Engineer: How does a small helical binder grip loops where greasy side chains sit beside charged ones? That is the problem at this site on the PLAT domain of mouse polyunsaturated fatty acid lipoxygenase ALOX12.

The target sequence: GRYRVRVVTGAWLFSGSLNLVRLWLVGEHREAKLELQLRPARGKEEEFDFDVPEDLGPLQFVKLHKQHTVVDDAWFCNLITVQGPGTSAEAVFPCYRWVQGEGILSLPEGTAR

The starting 65-residue minibinder: LSERERRRLAHREVMRYAEIVGYRILVTGDEDEAREYIEQLAEMYPDYTAAEIRRLVDRQYRRFQ

The two are predicted to dock like this:
Amino acid sequence: GRYRVRVVTGAWLFSGSLNLVRLWLVGEHREAKLELQLRPARGKEEEFDFDVPEDLGPLQFVKLHKQHTVVDDAWFCNLITVQGPGTSAEAVFPCYRWVQGEGILSLPEGTAR
Amino acid sequence: LSERERRRLAHREVMRYAEIVGYRILVTGDEDEAREYIEQLAEMYPDYTAAEIRRLVDRQYRRFQ
């Protein structure tokens, strides 16, 4: 089905990143790696559409992976939202922290904080 | 924090940010962005002037080449 993803980056100086960010949608049935290589821009809400042929089931969390080759350019991610097929509602995955290093970060669906 | 510890912490932070700005210059070549970062760093860290921070940034930029 079709998914609409919004990535929201903080507006402060240094909040964006030149490192490469990848995303996965994790549902009850399966997870899917999105065809996305994002260098998140400071102060921007960046929106993307994906066709995901797998049946993911209800979404549980989003995985982030920020990768660097030279410098760990930390990213301040506010949140990620996902609108899946058959609904107008957006699932919200809050972050509100500096994303550093190259580990995978899992963002569970949550309430606004 | 003691004054000595505050200055050591500030120095570590400035060196890290100078590395990031030097890297961003290498990748983007955006001199206006670099100038903005340097000016903001000088405001954030009163122990350093913009000129001092620029020199640290240039040192990091050369290191990446």

Analyst: Every structure and binding effect here is inferred by computation, not observed. The target offers hydrophobic L13, F14, L18, V70 and V71, alongside charged R42, D72 and D73. The binder's first helix spans F14, L18, the valines and the aspartates. Its second faces L13, F14 and R42, and its third reaches the valines.

Engineer: Would E19L+I20V+Q40G set the binder back?

Analyst: No, it is a large predicted advance and becomes the incumbent. L19 lies against target V71 as the glutamate did, plausibly suiting it better without the charge. I20 only grazed target V71, D72 and D73, whereas V20 settles against F14. G40 gives up most of the glutamine's contact with target L13. No swap can be credited alone.

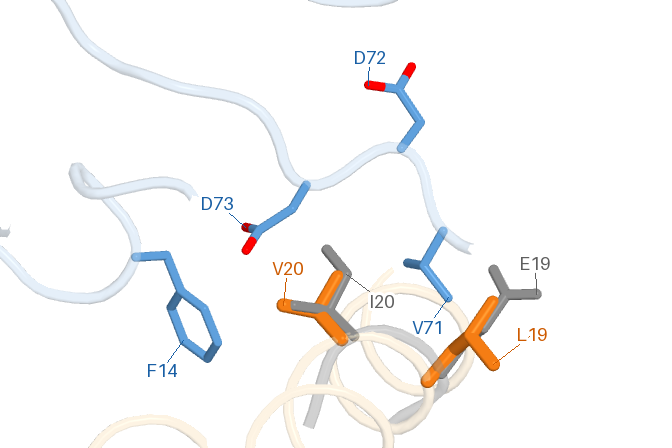
Binder swaps I20V and E19L near target F14, V71, D72 and D73, with old side chains gray, new ones orange and target residues blue. In every panel, a dashed line is a polar contact in that particular model; the text follows the consensus of the predictions, so the two can differ.

Engineer: With Y23E+E36W, is the complex more or less stable?

Analyst: Far less stable, the prediction says, with no reliable placement. Binder Y23 covered target L18, V70 and V71, an unwelcoming patch for a charge. Binder E36 touched target L13 and formed a salt bridge with R42, which tryptophan cannot do.

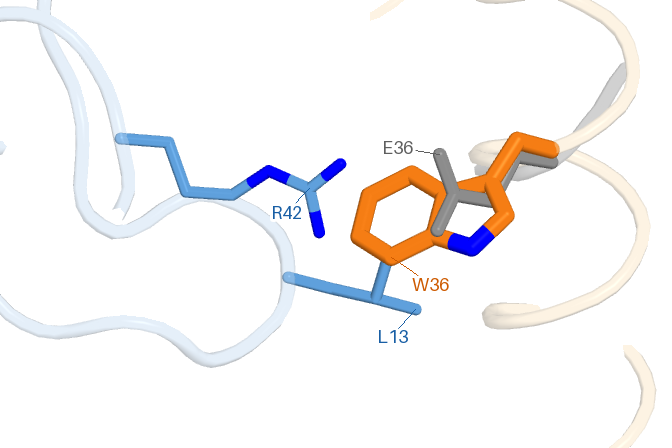
E36W, overlaid on the earlier design's pose, near target L13 and R42.

Engineer: What would you expect from Y23M+R24M?

Analyst: Expect much weaker binding, with no clear docking position. Binder R24 rested on target L18 and paired with D73. Methionines are greasy but supply neither that charge nor the broad ring of Y23.

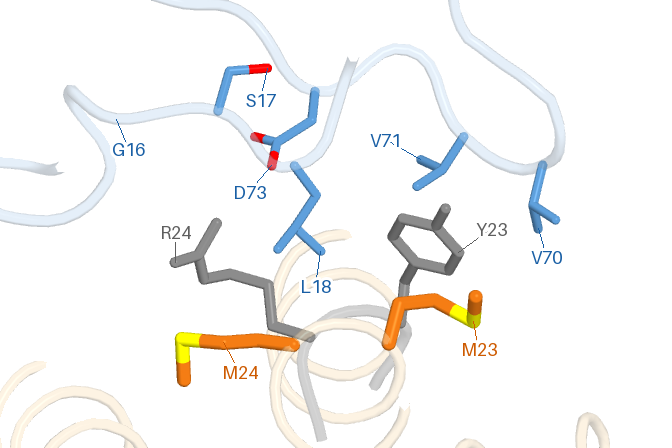
Y23M and R24M near target L18, V70, V71 and D73.

Engineer: Does Y23M+R24M+G40D compromise binding relative to the incumbent?

Analyst: Yes, severely in the prediction, and the pose is again uncertain. Aspartate, replacing a glycine that skimmed target L13, fails to rescue the methionines. Its own effect is hidden.

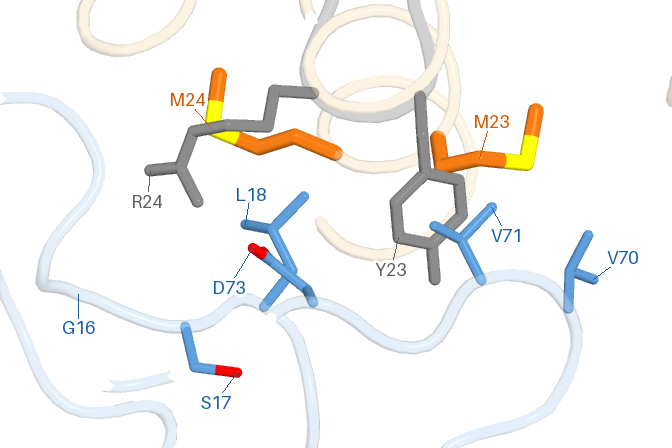
Y23M and R24M beside target L18, V70, V71 and D73.

Engineer: Would E36K+Y37W be a step backward?

Analyst: Yes, predicted binding worsens sharply and no dependable pose emerges. Lysine turns attraction to target R42 into likely repulsion, and tryptophan may be too bulky where binder Y37 met target L13 and F14.

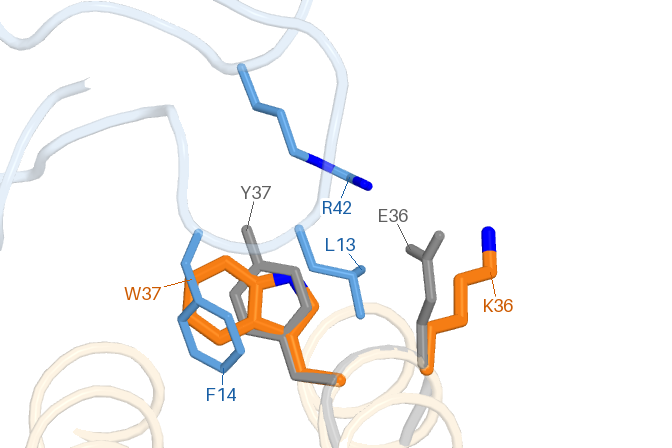
Y37W and E36K, overlaid on the earlier design's pose, near target L13, F14 and R42.

Engineer: Does L19M+E36I leave the complex more or less stable?

Analyst: Much less stable, as modelled. M19 keeps the leucine's contact with target V71, but I36 loses the bridge to target R42 and scarcely reaches L13. That makes binder position 36 the likelier cause.

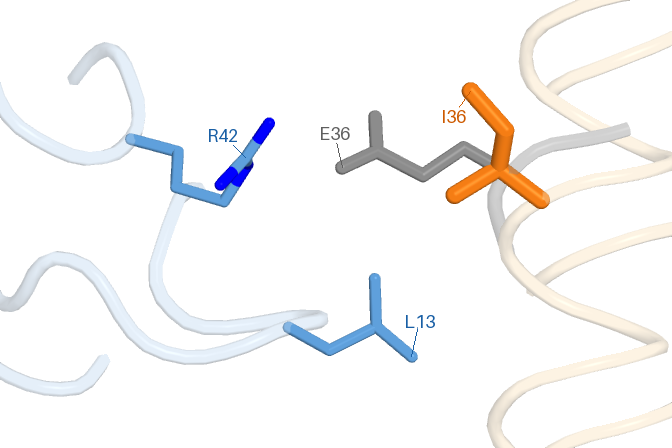
E36I near target L13 and R42.

Engineer: What should I expect from Y17F+E36L+Y37L?

Analyst: Weaker binding, likely. F17 adds target W12 to its F14 contact, L36 keeps target L13, and L37 keeps L13 and F14. Position 36 loses its bridge, but binder E33 pairs with target R42 instead, perhaps softening the loss. Binder R24 also gains a hydrogen bond to the target's G16 backbone, and binder M44 meets target W12. More contacts need not mean a better design.

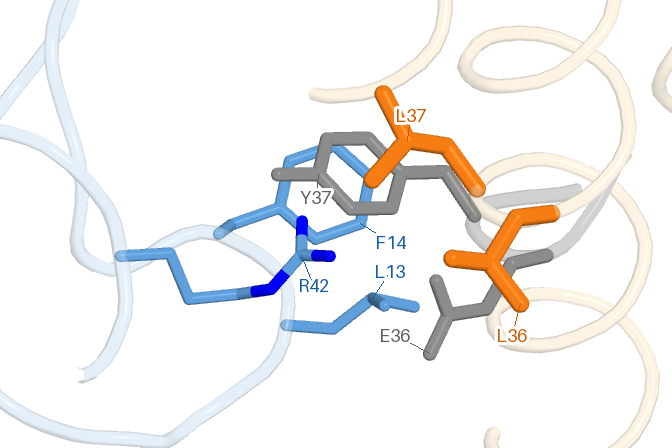
Y37L and E36L near target L13, F14 and R42.

Engineer: Does Y37M+L41I compromise binding?

Analyst: Yes, it is predicted to. M37 still meets target L13 and F14, I41 still meets F14, and binder R24 and M44 make the same new contacts as in the previous step. The contacts don't explain the decline, though side-chain shape may matter.

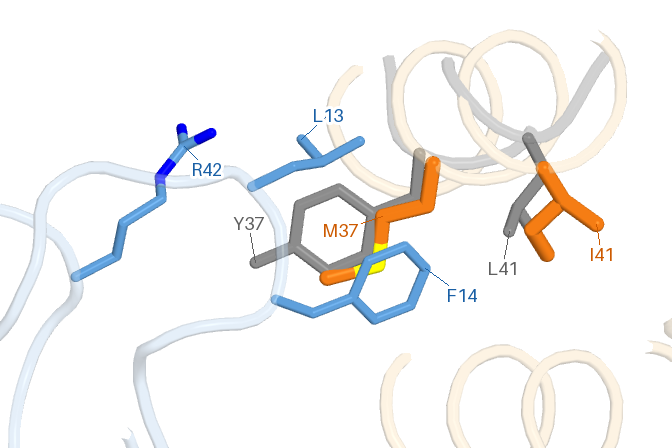
Y37M and L41I near target L13, F14 and R42.

Engineer: Would L19A+F64S move the binder backward?

Analyst: Yes, a long way in the prediction. A19 hardly reaches target V71, S64 abandons the phenylalanine's hold on V70 and V71, and binder Y23 loses V70. Uncovering the valines is a plausible cause.

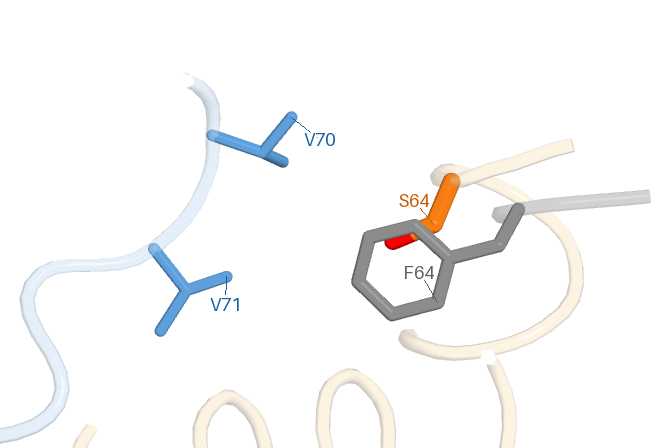
F64S near target V70 and V71.

Engineer: Is the complex more or less stable with E36D+L41T?

Analyst: Its computed stability is far lower. D36 keeps the charge but loses the bridge to target R42 and most contact with L13, presumably by being too short. Small, polar T41 only brushes target L13 and F14, where leucine sat firmly against F14.

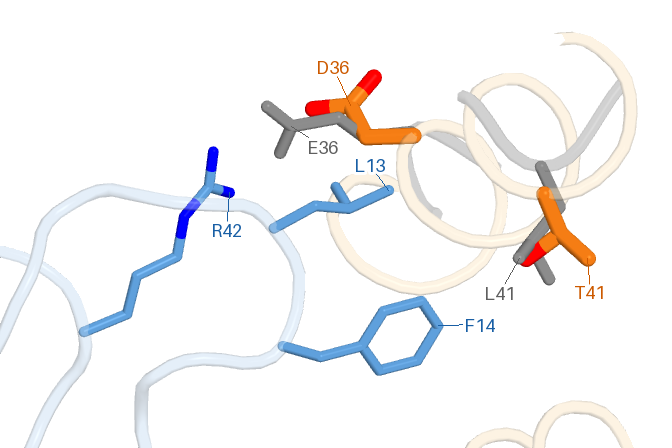
E36D and L41T near target L13, F14 and R42.

Engineer: What is the expectation for E36V+L41F?

Analyst: Expect far weaker binding and no trustworthy pose. Valine cannot pair with target R42, and phenylalanine may crowd the space binder L41 occupied beside target F14.

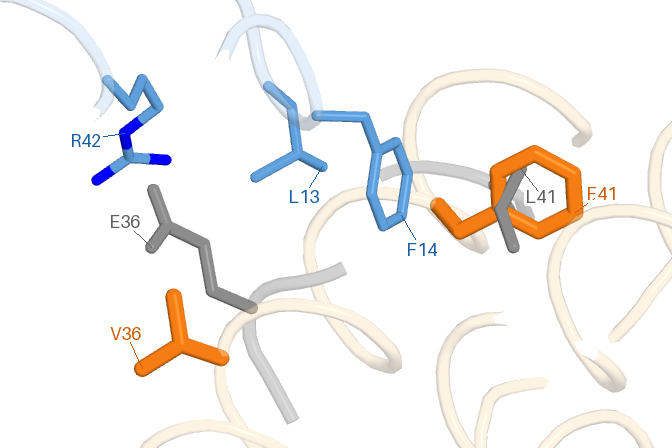
E36V and L41F near target L13, F14 and R42.

Engineer: Does Y23F+E36K+F64I cost binding against the incumbent?

Analyst: Yes, the predicted cost is large, and the placement is unresolved. Binder positions 23 and 64, which covered the target valines, stay hydrophobic. The charge reversal facing target R42 is the obvious suspect, but it is not isolated.

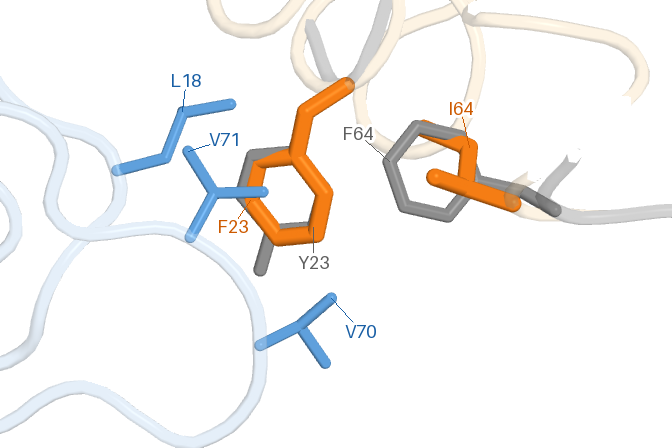
Y23F and F64I, overlaid on the earlier design's pose, near target L18, V70 and V71.

Engineer: Would V20S+V21F+Y37F be a setback?

Analyst: Yes, predicted binding falls steeply, with no convincing pose. All the replaced residues touched target F14. Serine removes greasy surface, F21 adds bulk and F37 drops a hydroxyl, any of which might spoil the fit.

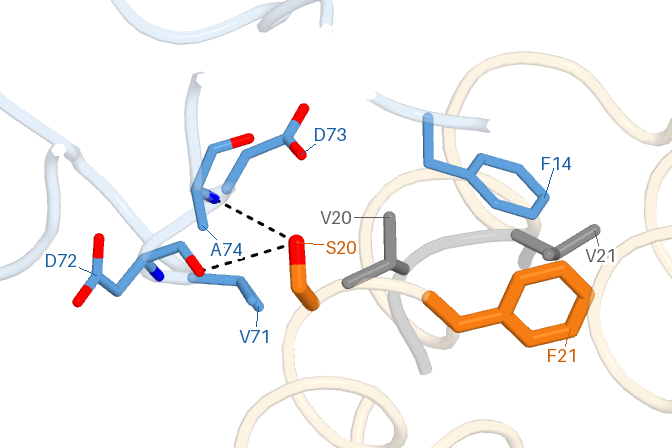
V20S and V21F near target F14, V71, D72 and D73.

Engineer: More or less stable with R24Q+E36Y?

Analyst: Far less stable by prediction, and the docking is uncertain. These neutral replacements remove the charges that paired with target D73 and R42, which may help orient the binder.

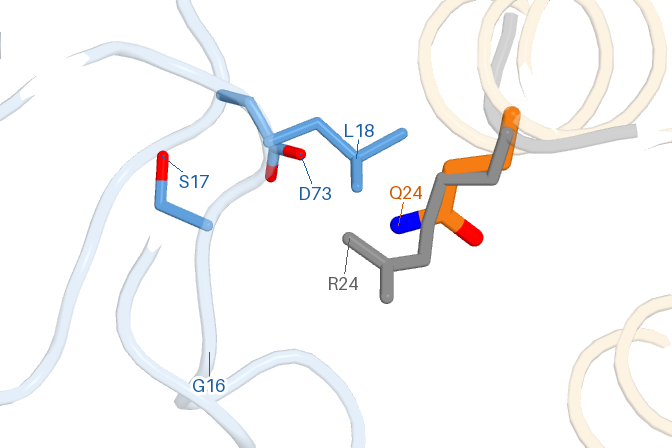
R24Q near target G16, S17, L18 and D73.

Engineer: What would you expect of R24Y+F64L?

Analyst: Much weaker binding, probably. Y24 keeps target L18, lies against D73, and hydrogen bonds to D73 and the G16 backbone, but the salt bridge is gone. L64 only skims the target valines that phenylalanine covered. The new hydrogen bonds apparently fail to offset the losses.

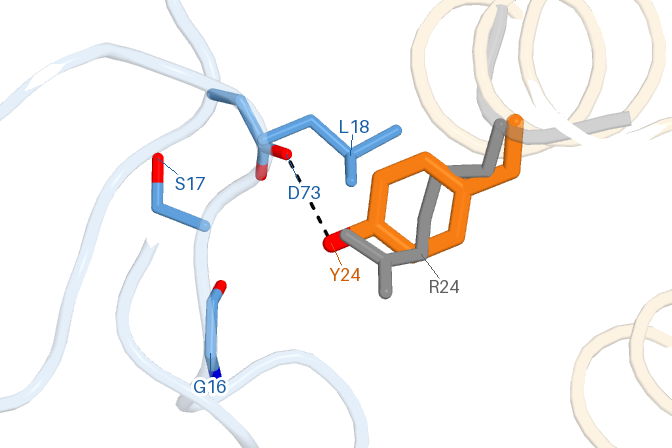
R24Y near target G16, S17, L18 and D73.

Engineer: Does E31Y+F64L compromise binding?

Analyst: No, it is a predicted improvement and becomes the incumbent. The contacts don't say why: binder position 31 has no lasting target contact before or after, L64 only skims target V70 and V71, and binder Y23 loses V70. Since F64L is tolerated here, R24Y looks the likelier problem in the previous step.

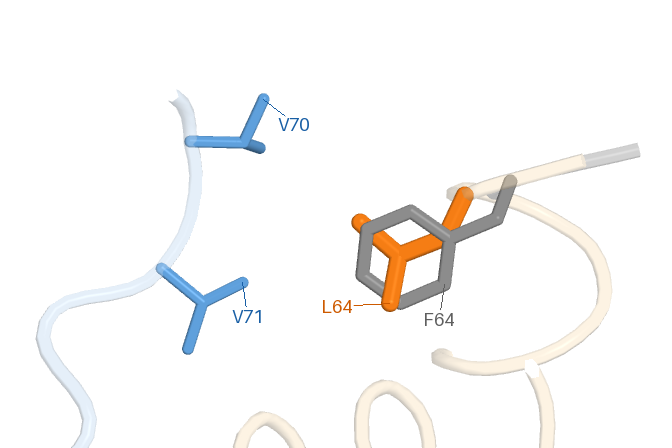
F64L near target V70 and V71.

Engineer: Would L19A+R24K+Q60A be a step backward?

Analyst: Yes, a large one, as computed. K24 keeps arginine's contact with target L18 and bridge to D73, and binder position 60 makes no stable target contact either way. A19 nearly loses target V71, the clearest visible cost, though lysine is not cleared.

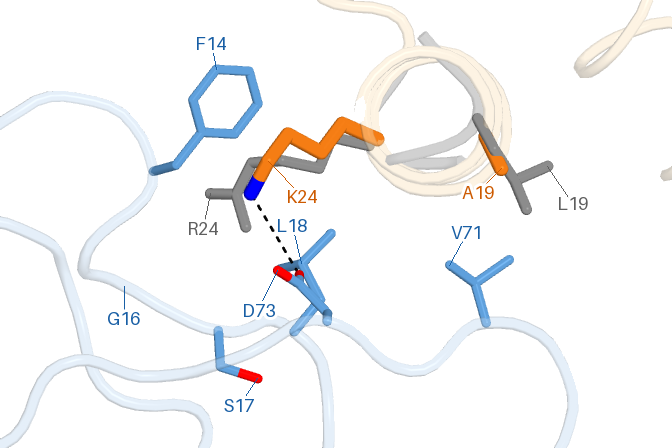
R24K and L19A near target F14, L18, V71 and D73.

Engineer: Which design comes out best?

Analyst: The one carrying E19L+I20V+Q40G and E31Y+F64L. It is predicted to bind far better than the start, with a confidently modelled interface.

Its sequence: LSERERRRLAHREVMRYALVVGYRILVTGDYDEAREYIEGLAEMYPDYTAAEIRRLVDRQYRRLQ

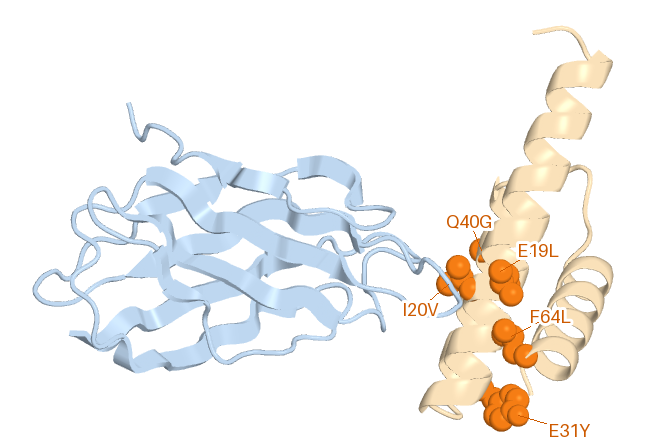
The whole final complex, with the target pale blue, the binder pale orange and side chains that differ from the start as orange spheres.

Engineer: So what does this target want from a binder?

Analyst: The predictions favor fitted hydrophobic cover supported by complementary charges. Binder Y17, V20, V21, Y37 and L41 gather around target F14, with Y37 also touching L13 and hydrogen bonding to R42. Binder Y23, R24, V27 and T28 cover target L18, while L19 and Y23 hold V71.

They favor long charged side chains at binder positions 24 and 36: arginine for target D73 and glutamate for target R42. Every variant replacing either fares worse, though always alongside other swaps. Binder position 64 need not stay aromatic. The changes to avoid are removing those charges, reversing or shortening E36, shrinking L19, replacing the Y23 ring, and reshaping the side chains that the incumbent fits around target F14.